# Mutating an antibody Fv against an F420-dependent oxidoreductase

The target is coenzyme F420-dependent NADP oxidoreductase from Actinomycetes.

Target sequence: MEAALSSVVGIEGKTVLDATNLYGGTKPPAGFASNAEYVRSVTGGPTAKTFNANFASLFDRVPDARVWPSNLWSGDDQAKDVVERLSLDAGYEAIRLGQLTAASIQEGLAGVLFGIAQSGLGEFVYRMAPPEQL

Starting Fv, numbered sequentially along each chain: VH: QVQLQQPGSELVRPGASVKLSCKASGYTFTDRNMHWVKQRPGQGLEWIGNIAPKKGETNYNEKFKRKATLTVDTSSNTAYMELSSLTSEDSAVYFCTVTRVIYWGQGTSVTVSS VL: DVVMTQTPLSLPVSLGDQASISCRSSQSLDDPEALSQFHWYLQKPGQSPKLLIYKVSKRVSGVPDRFSGSGSGTDFTLKISRVEAEDLGVYFCSQGYDDQYTFGGGTKLEIK

In silico complex, binder last:
Amino acid sequence: MEAALSSVVGIEGKTVLDATNLYGGTKPPAGFASNAEYVRSVTGGPTAKTFNANFASLFDRVPDARVWPSNLWSGDDQAKDVVERLSLDAGYEAIRLGQLTAASIQEGLAGVLFGIAQSGLGEFVYRMAPPEQL
Amino acid sequence: QVQLQQPGSELVRPGASVKLSCKASGYTFTDRNMHWVKQRPGQGLEWIGNIAPKKGETNYNEKFKRKATLTVDTSSNTAYMELSSLTSEDSAVYFCTVTRVIYWGQGTSVTVSS
Amino acid sequence: DVVMTQTPLSLPVSLGDQASISCRSSQSLDDPEALSQFHWYLQKPGQSPKLLIYKVSKRVSGVPDRFSGSGSGTDFTLKISRVEAEDLGVYFCSQGYDDQYTFGGGTKLEIK
Repeated sequence: MEAALSSVVGIEGKTVLDATNLYGGTKPPAGFASNAEYVRSVTGGPTAKTFNANFASLFDRVPDARVWPSNLWSGDDQAKDVVERLSLDAGYEAIRLGQLTAASIQEGLAGVLFGIAQSGLGEFVYRMAPPEQL
Repeated sequence: QVQLQQPGSELVRPGASVKLSCKASGYTFTDRNMHWVKQRPGQGLEWIGNIAPKKGETNYNEKFKRKATLTVDTSSNTAYMELSSLTSEDSAVYFCTVTRVIYWGQGTSVTVSS
Repeated sequence: DVVMTQTPLSLPVSLGDQASISCRSSQSLDDPEALSQFHWYLQKPGQSPKLLIYKVSKRVSGVPDRFSGSGSGTDFTLKISRVEAEDLGVYFCSQGYDDQYTFGGGTKLEIK
């Protein structure tokens, strides 16, 4: 619980961005399907899961990247503007997965990305785009 | 968040040089290239060039390669553009911008007058 | 160099009208880098350009949904479905392929 909250970014008043992941098979707090849903229950405001599926070590490379990598998010509609502004500021295109109920799936994606990095690719960025924009 | 502070105006004489400043805040200065853009009154925008703050590497629009010199001072988070051999055609507003030309300073109005 | 040609140069409208601004590039902008670097700006009198639409069609947060961007290849369009007084100003398109940036000549949106 403390580790999950230590990765939370709060901006624009009460909107909360949760960047936490489920490490090593850990589970969200009892009664919640995701860390992000627990965070919303504690803070009471608009909440999004975002930035959990990008390597923080690459944040200094992305703002000048020639092609914009993707930043996934799941969250309440009221968090959309904050997520999109922070994604743009960081050099990413925000890509919505769904409402906050999709955060459990997005939290699981981190394990996929870490597995890919460990299997020989190293840390990477990704794009999710229609084929005609690749 | 990202803020770029520029002086409001500069009055200079023909043939002189001027060094324009752009002070950055709200991000890690060395992480983003600084760009400069010229706008003459009532006219379009022209990209001058950019500079990568870590090593001072520059990339210029060929039109401005002999007019503008871009530098940085990473200790003060400040970018500079020096314009040389000023003529009336250099009278313009000059903007600094970062993050792939997305965030803009307020611009410095340079007036070249006898 | 990629030349960006905007039309019209002046677009007089009545409030509530639809407005359409065209930007044509001298070469196709159909790869991810080119599309990632294609933007629209609004510059109001006495202000710096402000980003309105990025990556051809993505509205910056806070930009009203009456603004839409579209296009591919050499032809790009900005539309305003119902012009309001706060929309008046000069619109610029831009491209940034290969770390070289060029802008359209601007379109002044003004009241008839």

All structures here are computed, and the effects on binding are judged from those models rather than measured.

## 1. Light E33→Q and light S61→W

The starting Fv is the first template, meaning the best design so far. Light E33 (CDR-L1) forms a salt bridge with target R66, and light S61 (CDR-L2) hydrogen-bonds to the target D81 backbone.

The pair is predicted to be harmful. Q33 rests against target R66 and V67, and W61 against D81 and R85. Both polar links disappear and neighboring contacts with R66 rearrange, so either mutation could be responsible.

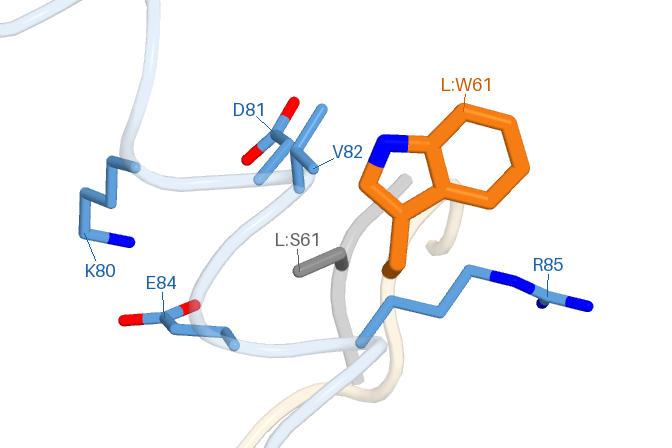
Light S61→W near target D81, E84 and R85, with the old side chain gray, the new one orange and target residues blue. These views use one predicted model apiece and draw its polar contacts as dashes; only those that persist from model to model count as bonds in the text.

## 2. Heavy I102→P and light D30→I

Heavy I102 (CDR-H3) lies against target W68, while light D30 (CDR-L1) makes no lasting contact with the target.

This variant underperforms badly in silico and cannot be placed reliably on the target. Proline may distort CDR-H3, or light D30 may help shape its own loop.

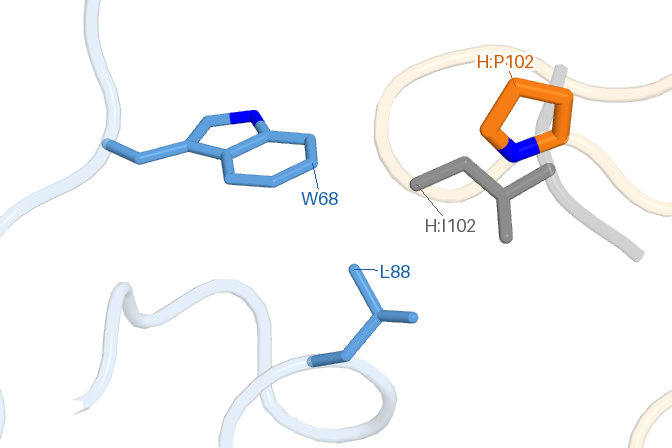
Heavy I102→P beside target W68 and L88.

## 3. Light P32→Y and light Y54→R

Light P32 (CDR-L1) touches target V67 and L134. Light Y54, in the framework, meets target W68 and L88.

The change is predicted to be severely damaging, leaving no dependable model of the complex. Tyrosine may be too large at light 32, or arginine poorly suited to the hydrophobic surface facing light 54.

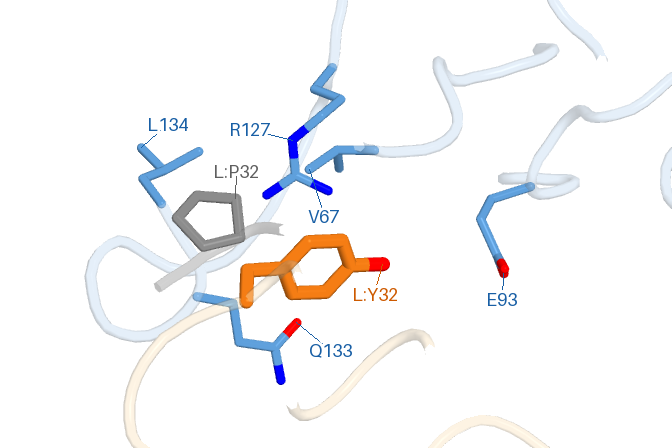
Light P32→Y near target V67, Q133 and L134.

## 4. Heavy N33→K and light Y54→W

Heavy N33 (CDR-H1) touches target D64 and hydrogen-bonds to it through its own backbone. Light Y54 covers target W68 and L88.

The pair is predicted to be advantageous and becomes the template. K33 keeps the same contacts, while W54 also reaches target E93, and heavy R100 gains a hydrogen bond to the target V67 backbone. The larger ring plausibly covers more surface, though positive charge near D64 could also contribute.

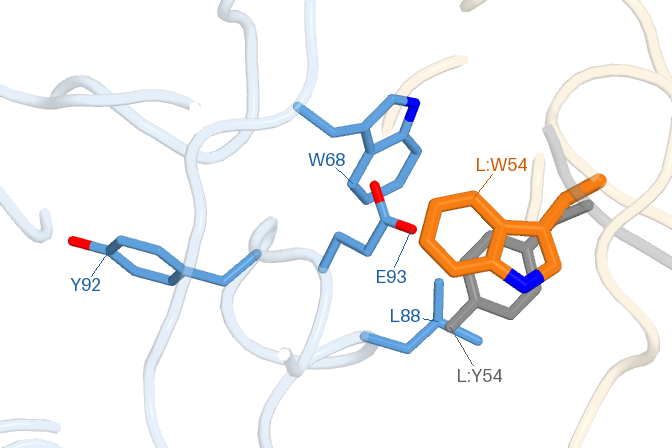
Light Y54→W beside target W68, L88 and E93.

## 5. Heavy Y103→F and light S61→D

Heavy Y103 (CDR-H3) hydrogen-bonds to the side chain and backbone of target D89. Light S61 hydrogen-bonds to target D81.

In silico, the variant underperforms the template. F103 still touches D89 but lacks the hydroxyl for bonding. D61 gains a salt bridge with target R85, yet puts negative charge beside D81. Lost hydrogen bonds and repulsion are both plausible costs.

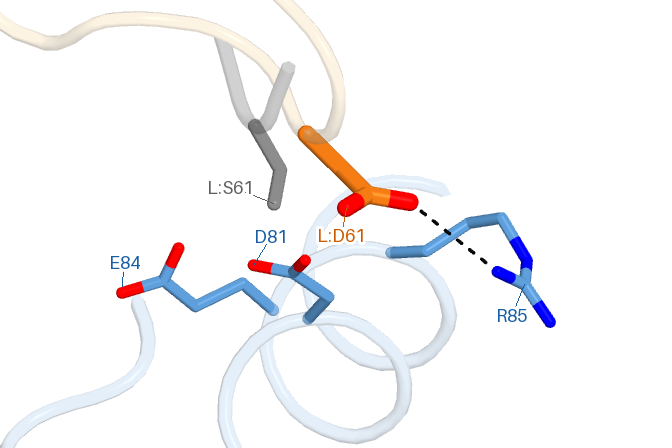
Light S61→D near target D81, E84 and R85.

## 6. Heavy D31→Y and heavy I102→L

Heavy D31 (CDR-H1) sits against target D60 despite their shared charge, and heavy I102 contacts target W68.

Together the mutations are predicted to be harmful. Y31 removes the repulsion and L102 additionally reaches target L88, but heavy R100 and light S36 lose contact with target V67. The new shapes may shift the fit, although the contacts offer no clear explanation.

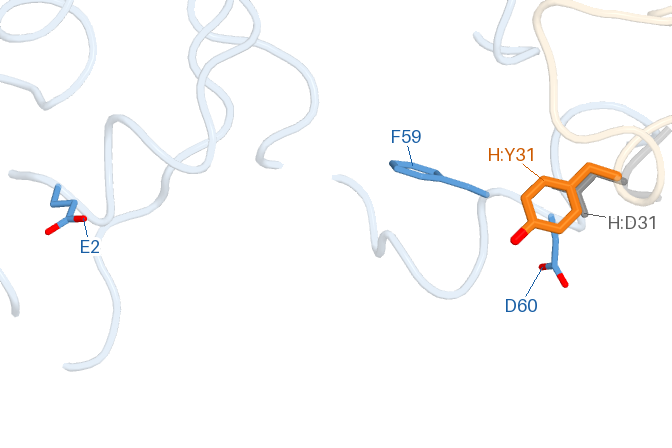
Heavy D31→Y near target F59 and D60.

## 7. Heavy R32→K and light G96→E

Heavy R32 (CDR-H1) leans on target P63 and hydrogen-bonds to the D89 backbone. The backbone of light G96 (CDR-L3) bonds to target R66.

The prediction is that this pair is very damaging, and no trustworthy binding arrangement emerges. Lysine may not reproduce arginine's bonding geometry, or light 96 may have no room for a side chain.

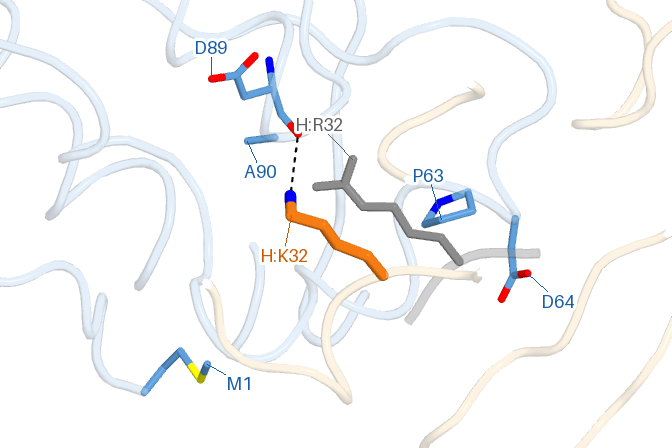
Heavy R32→K near target P63, D64 and D89.

## 8. Light S36→R and light Y97→M

Light S36 (CDR-L1) touches target V67 and makes a backbone hydrogen bond to W68. Light Y97 (CDR-L3) only grazes target R66.

The variant underperforms by a wide margin in silico, and its position on the target is uncertain. A long, positive side chain near target R66 and R127 is a likely problem, but losing the tyrosine may matter too.

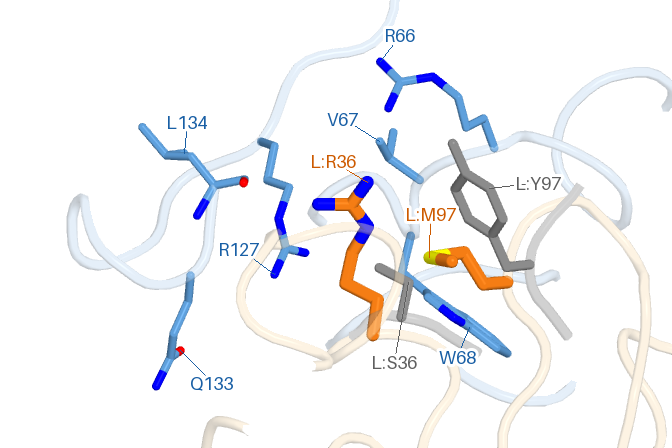
Light S36→R and light Y97→M near target R66, V67, W68 and R127.

## 9. Heavy R100→K and light P32→V

Heavy R100 (CDR-H3) hydrogen-bonds to the backbone of target P63, A65, V67 and G91, and presses against D64, A65 and W68. Light P32 now touches only target L134.

The pair is predicted to be helpful and is carried forward. K100 retains the bonds to A65 and V67 and the contact with W68, while V32 touches both V67 and L134. Better hydrophobic packing or a slimmer cation may outweigh the lost hydrogen bonds.

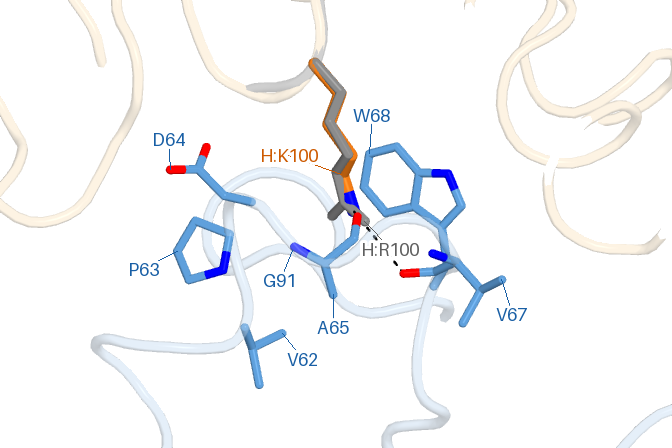
Heavy R100→K beside target P63, A65, V67, W68 and G91.

## 10. Light V32→P and light W54→Y

Both positions return to their starting residues. Light V32 contacts target V67 and L134, and light W54 spans target W68, L88 and E93.

The reversal underperforms in silico. P32 loses V67 and Y54 loses E93, and a new salt bridge between heavy K54 and target D60 apparently does not compensate. With heavy K33 and K100 still present, this suggests that light V32, light W54 or both contribute.

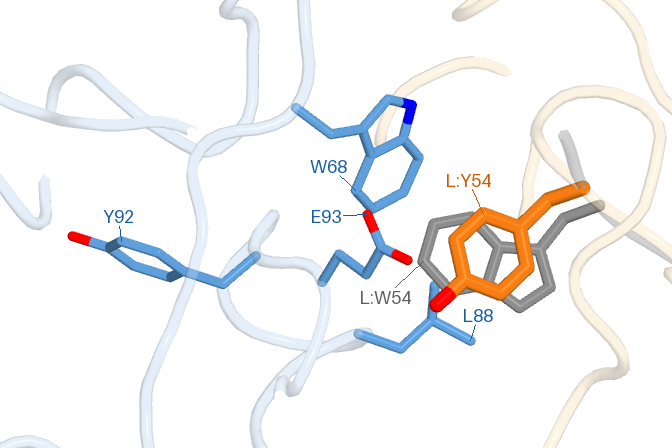
Light W54→Y beside target W68, L88 and E93.

## 11. Light K55→I

Light K55 (CDR-L2) lies against target W68 and forms a salt bridge with E93.

The mutation is predicted to be tolerated, with no real gain, so lysine stays. I55 touches both W68 and E93. Packing may replace what the salt bridge supplied, especially as light K58 offers E93 another positive partner.

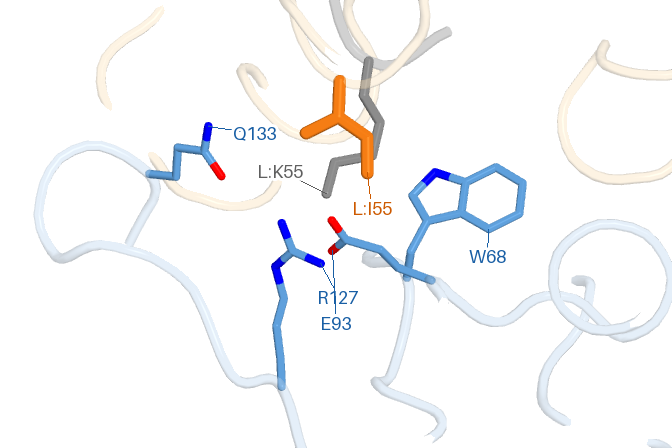
Light K55→I near target W68, E93 and R127.

## 12. Heavy T99→P and light G96→I

Heavy T99 (CDR-H3) brushes target P63, W68 and L88. Light G96 makes its backbone bond to target R66.

These mutations are predicted to be very harmful. P99 rests on P63, while I96 has no stable contact with the target. Both replacements of light G96 accompany large setbacks, suggesting a need for glycine, though neither is tested alone and proline could itself distort CDR-H3.

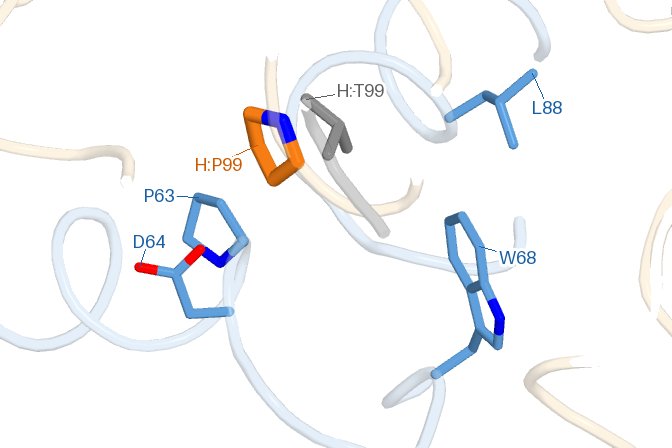
Heavy T99→P near target P63, W68 and L88.

## 13. Light S36→D

Light S36 contacts target V67 and bonds to W68 through its backbone.

This variant outperforms the template in silico and replaces it. D36 keeps those interactions, packs against W68, hydrogen-bonds to its backbone and forms a salt bridge with target R127. Heavy K100 loses its bond to target V67. The gain belongs to this mutation alone and probably reflects charge complementarity, consistent with the poor showing of the light R36 variant.

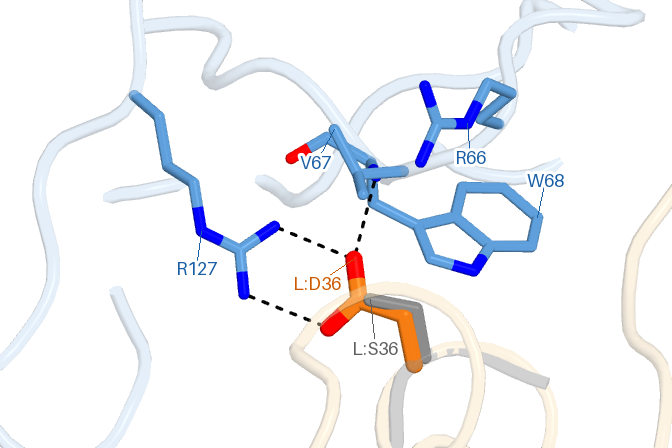
Light S36→D beside target V67, W68 and R127.

## 14. Heavy D31→A

Heavy D31 still lies against the like-charged target D60.

The mutation is predicted to be harmless but no improvement, and the template stands. A31 keeps the contact without the charge, suggesting that the repulsion costs little.

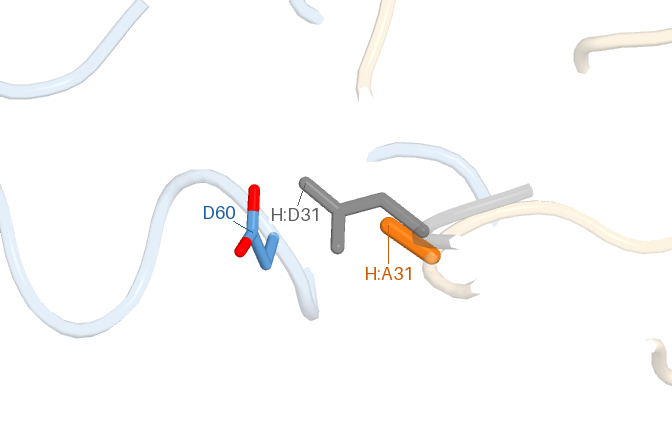
Heavy D31→A beside target D60.

## The best design

The best design comes from trial 13 and carries heavy N33→K and R100→K with light P32→V, S36→D and Y54→W. It far outperforms the starting Fv in silico, although confidence in its modelled interface is only moderate.

Final sequence: VH: QVQLQQPGSELVRPGASVKLSCKASGYTFTDRKMHWVKQRPGQGLEWIGNIAPKKGETNYNEKFKRKATLTVDTSSNTAYMELSSLTSEDSAVYFCTVTKVIYWGQGTSVTVSS VL: DVVMTQTPLSLPVSLGDQASISCRSSQSLDDVEALDQFHWYLQKPGQSPKLLIWKVSKRVSGVPDRFSGSGSGTDFTLKISRVEAEDLGVYFCSQGYDDQYTFGGGTKLEIK

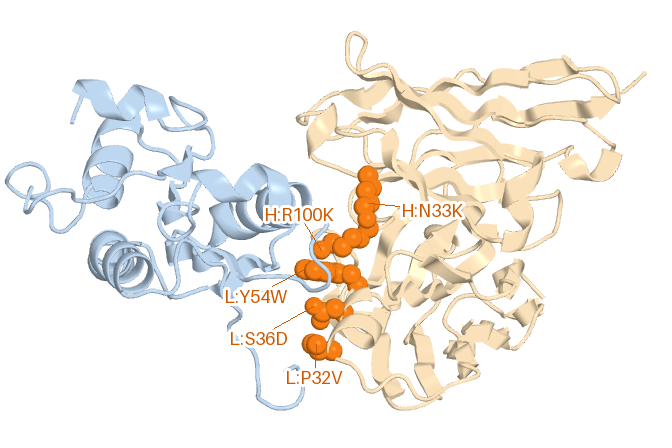
The whole final complex, with the target pale blue, the binder pale orange and side chains that differ from the start as orange spheres.

## What this target wants

The predictions favor hydrophobic cover over target W68 and L88, supplied by light W54 and heavy I102, and a compact nonpolar residue such as light V32 against target V67 and L134.

Around this core, they favor acids at light 36 and 33, facing target R127 and R66, and lysine at heavy 100, bonding to the target backbone. Favored designs also have heavy R32 and Y103 hydrogen-bonding to target D89, heavy K33 at D64, light K58 at E93 and a small polar light S61 at D81. Heavy 31 accepts alanine and light 55 accepts isoleucine.

The predictions argue against prolines at heavy 99 or 102, replacement of light G96, arginine at light 36 or 54, and tyrosine at light 32. Each of these warnings comes from paired mutations, so individual blame remains an inference.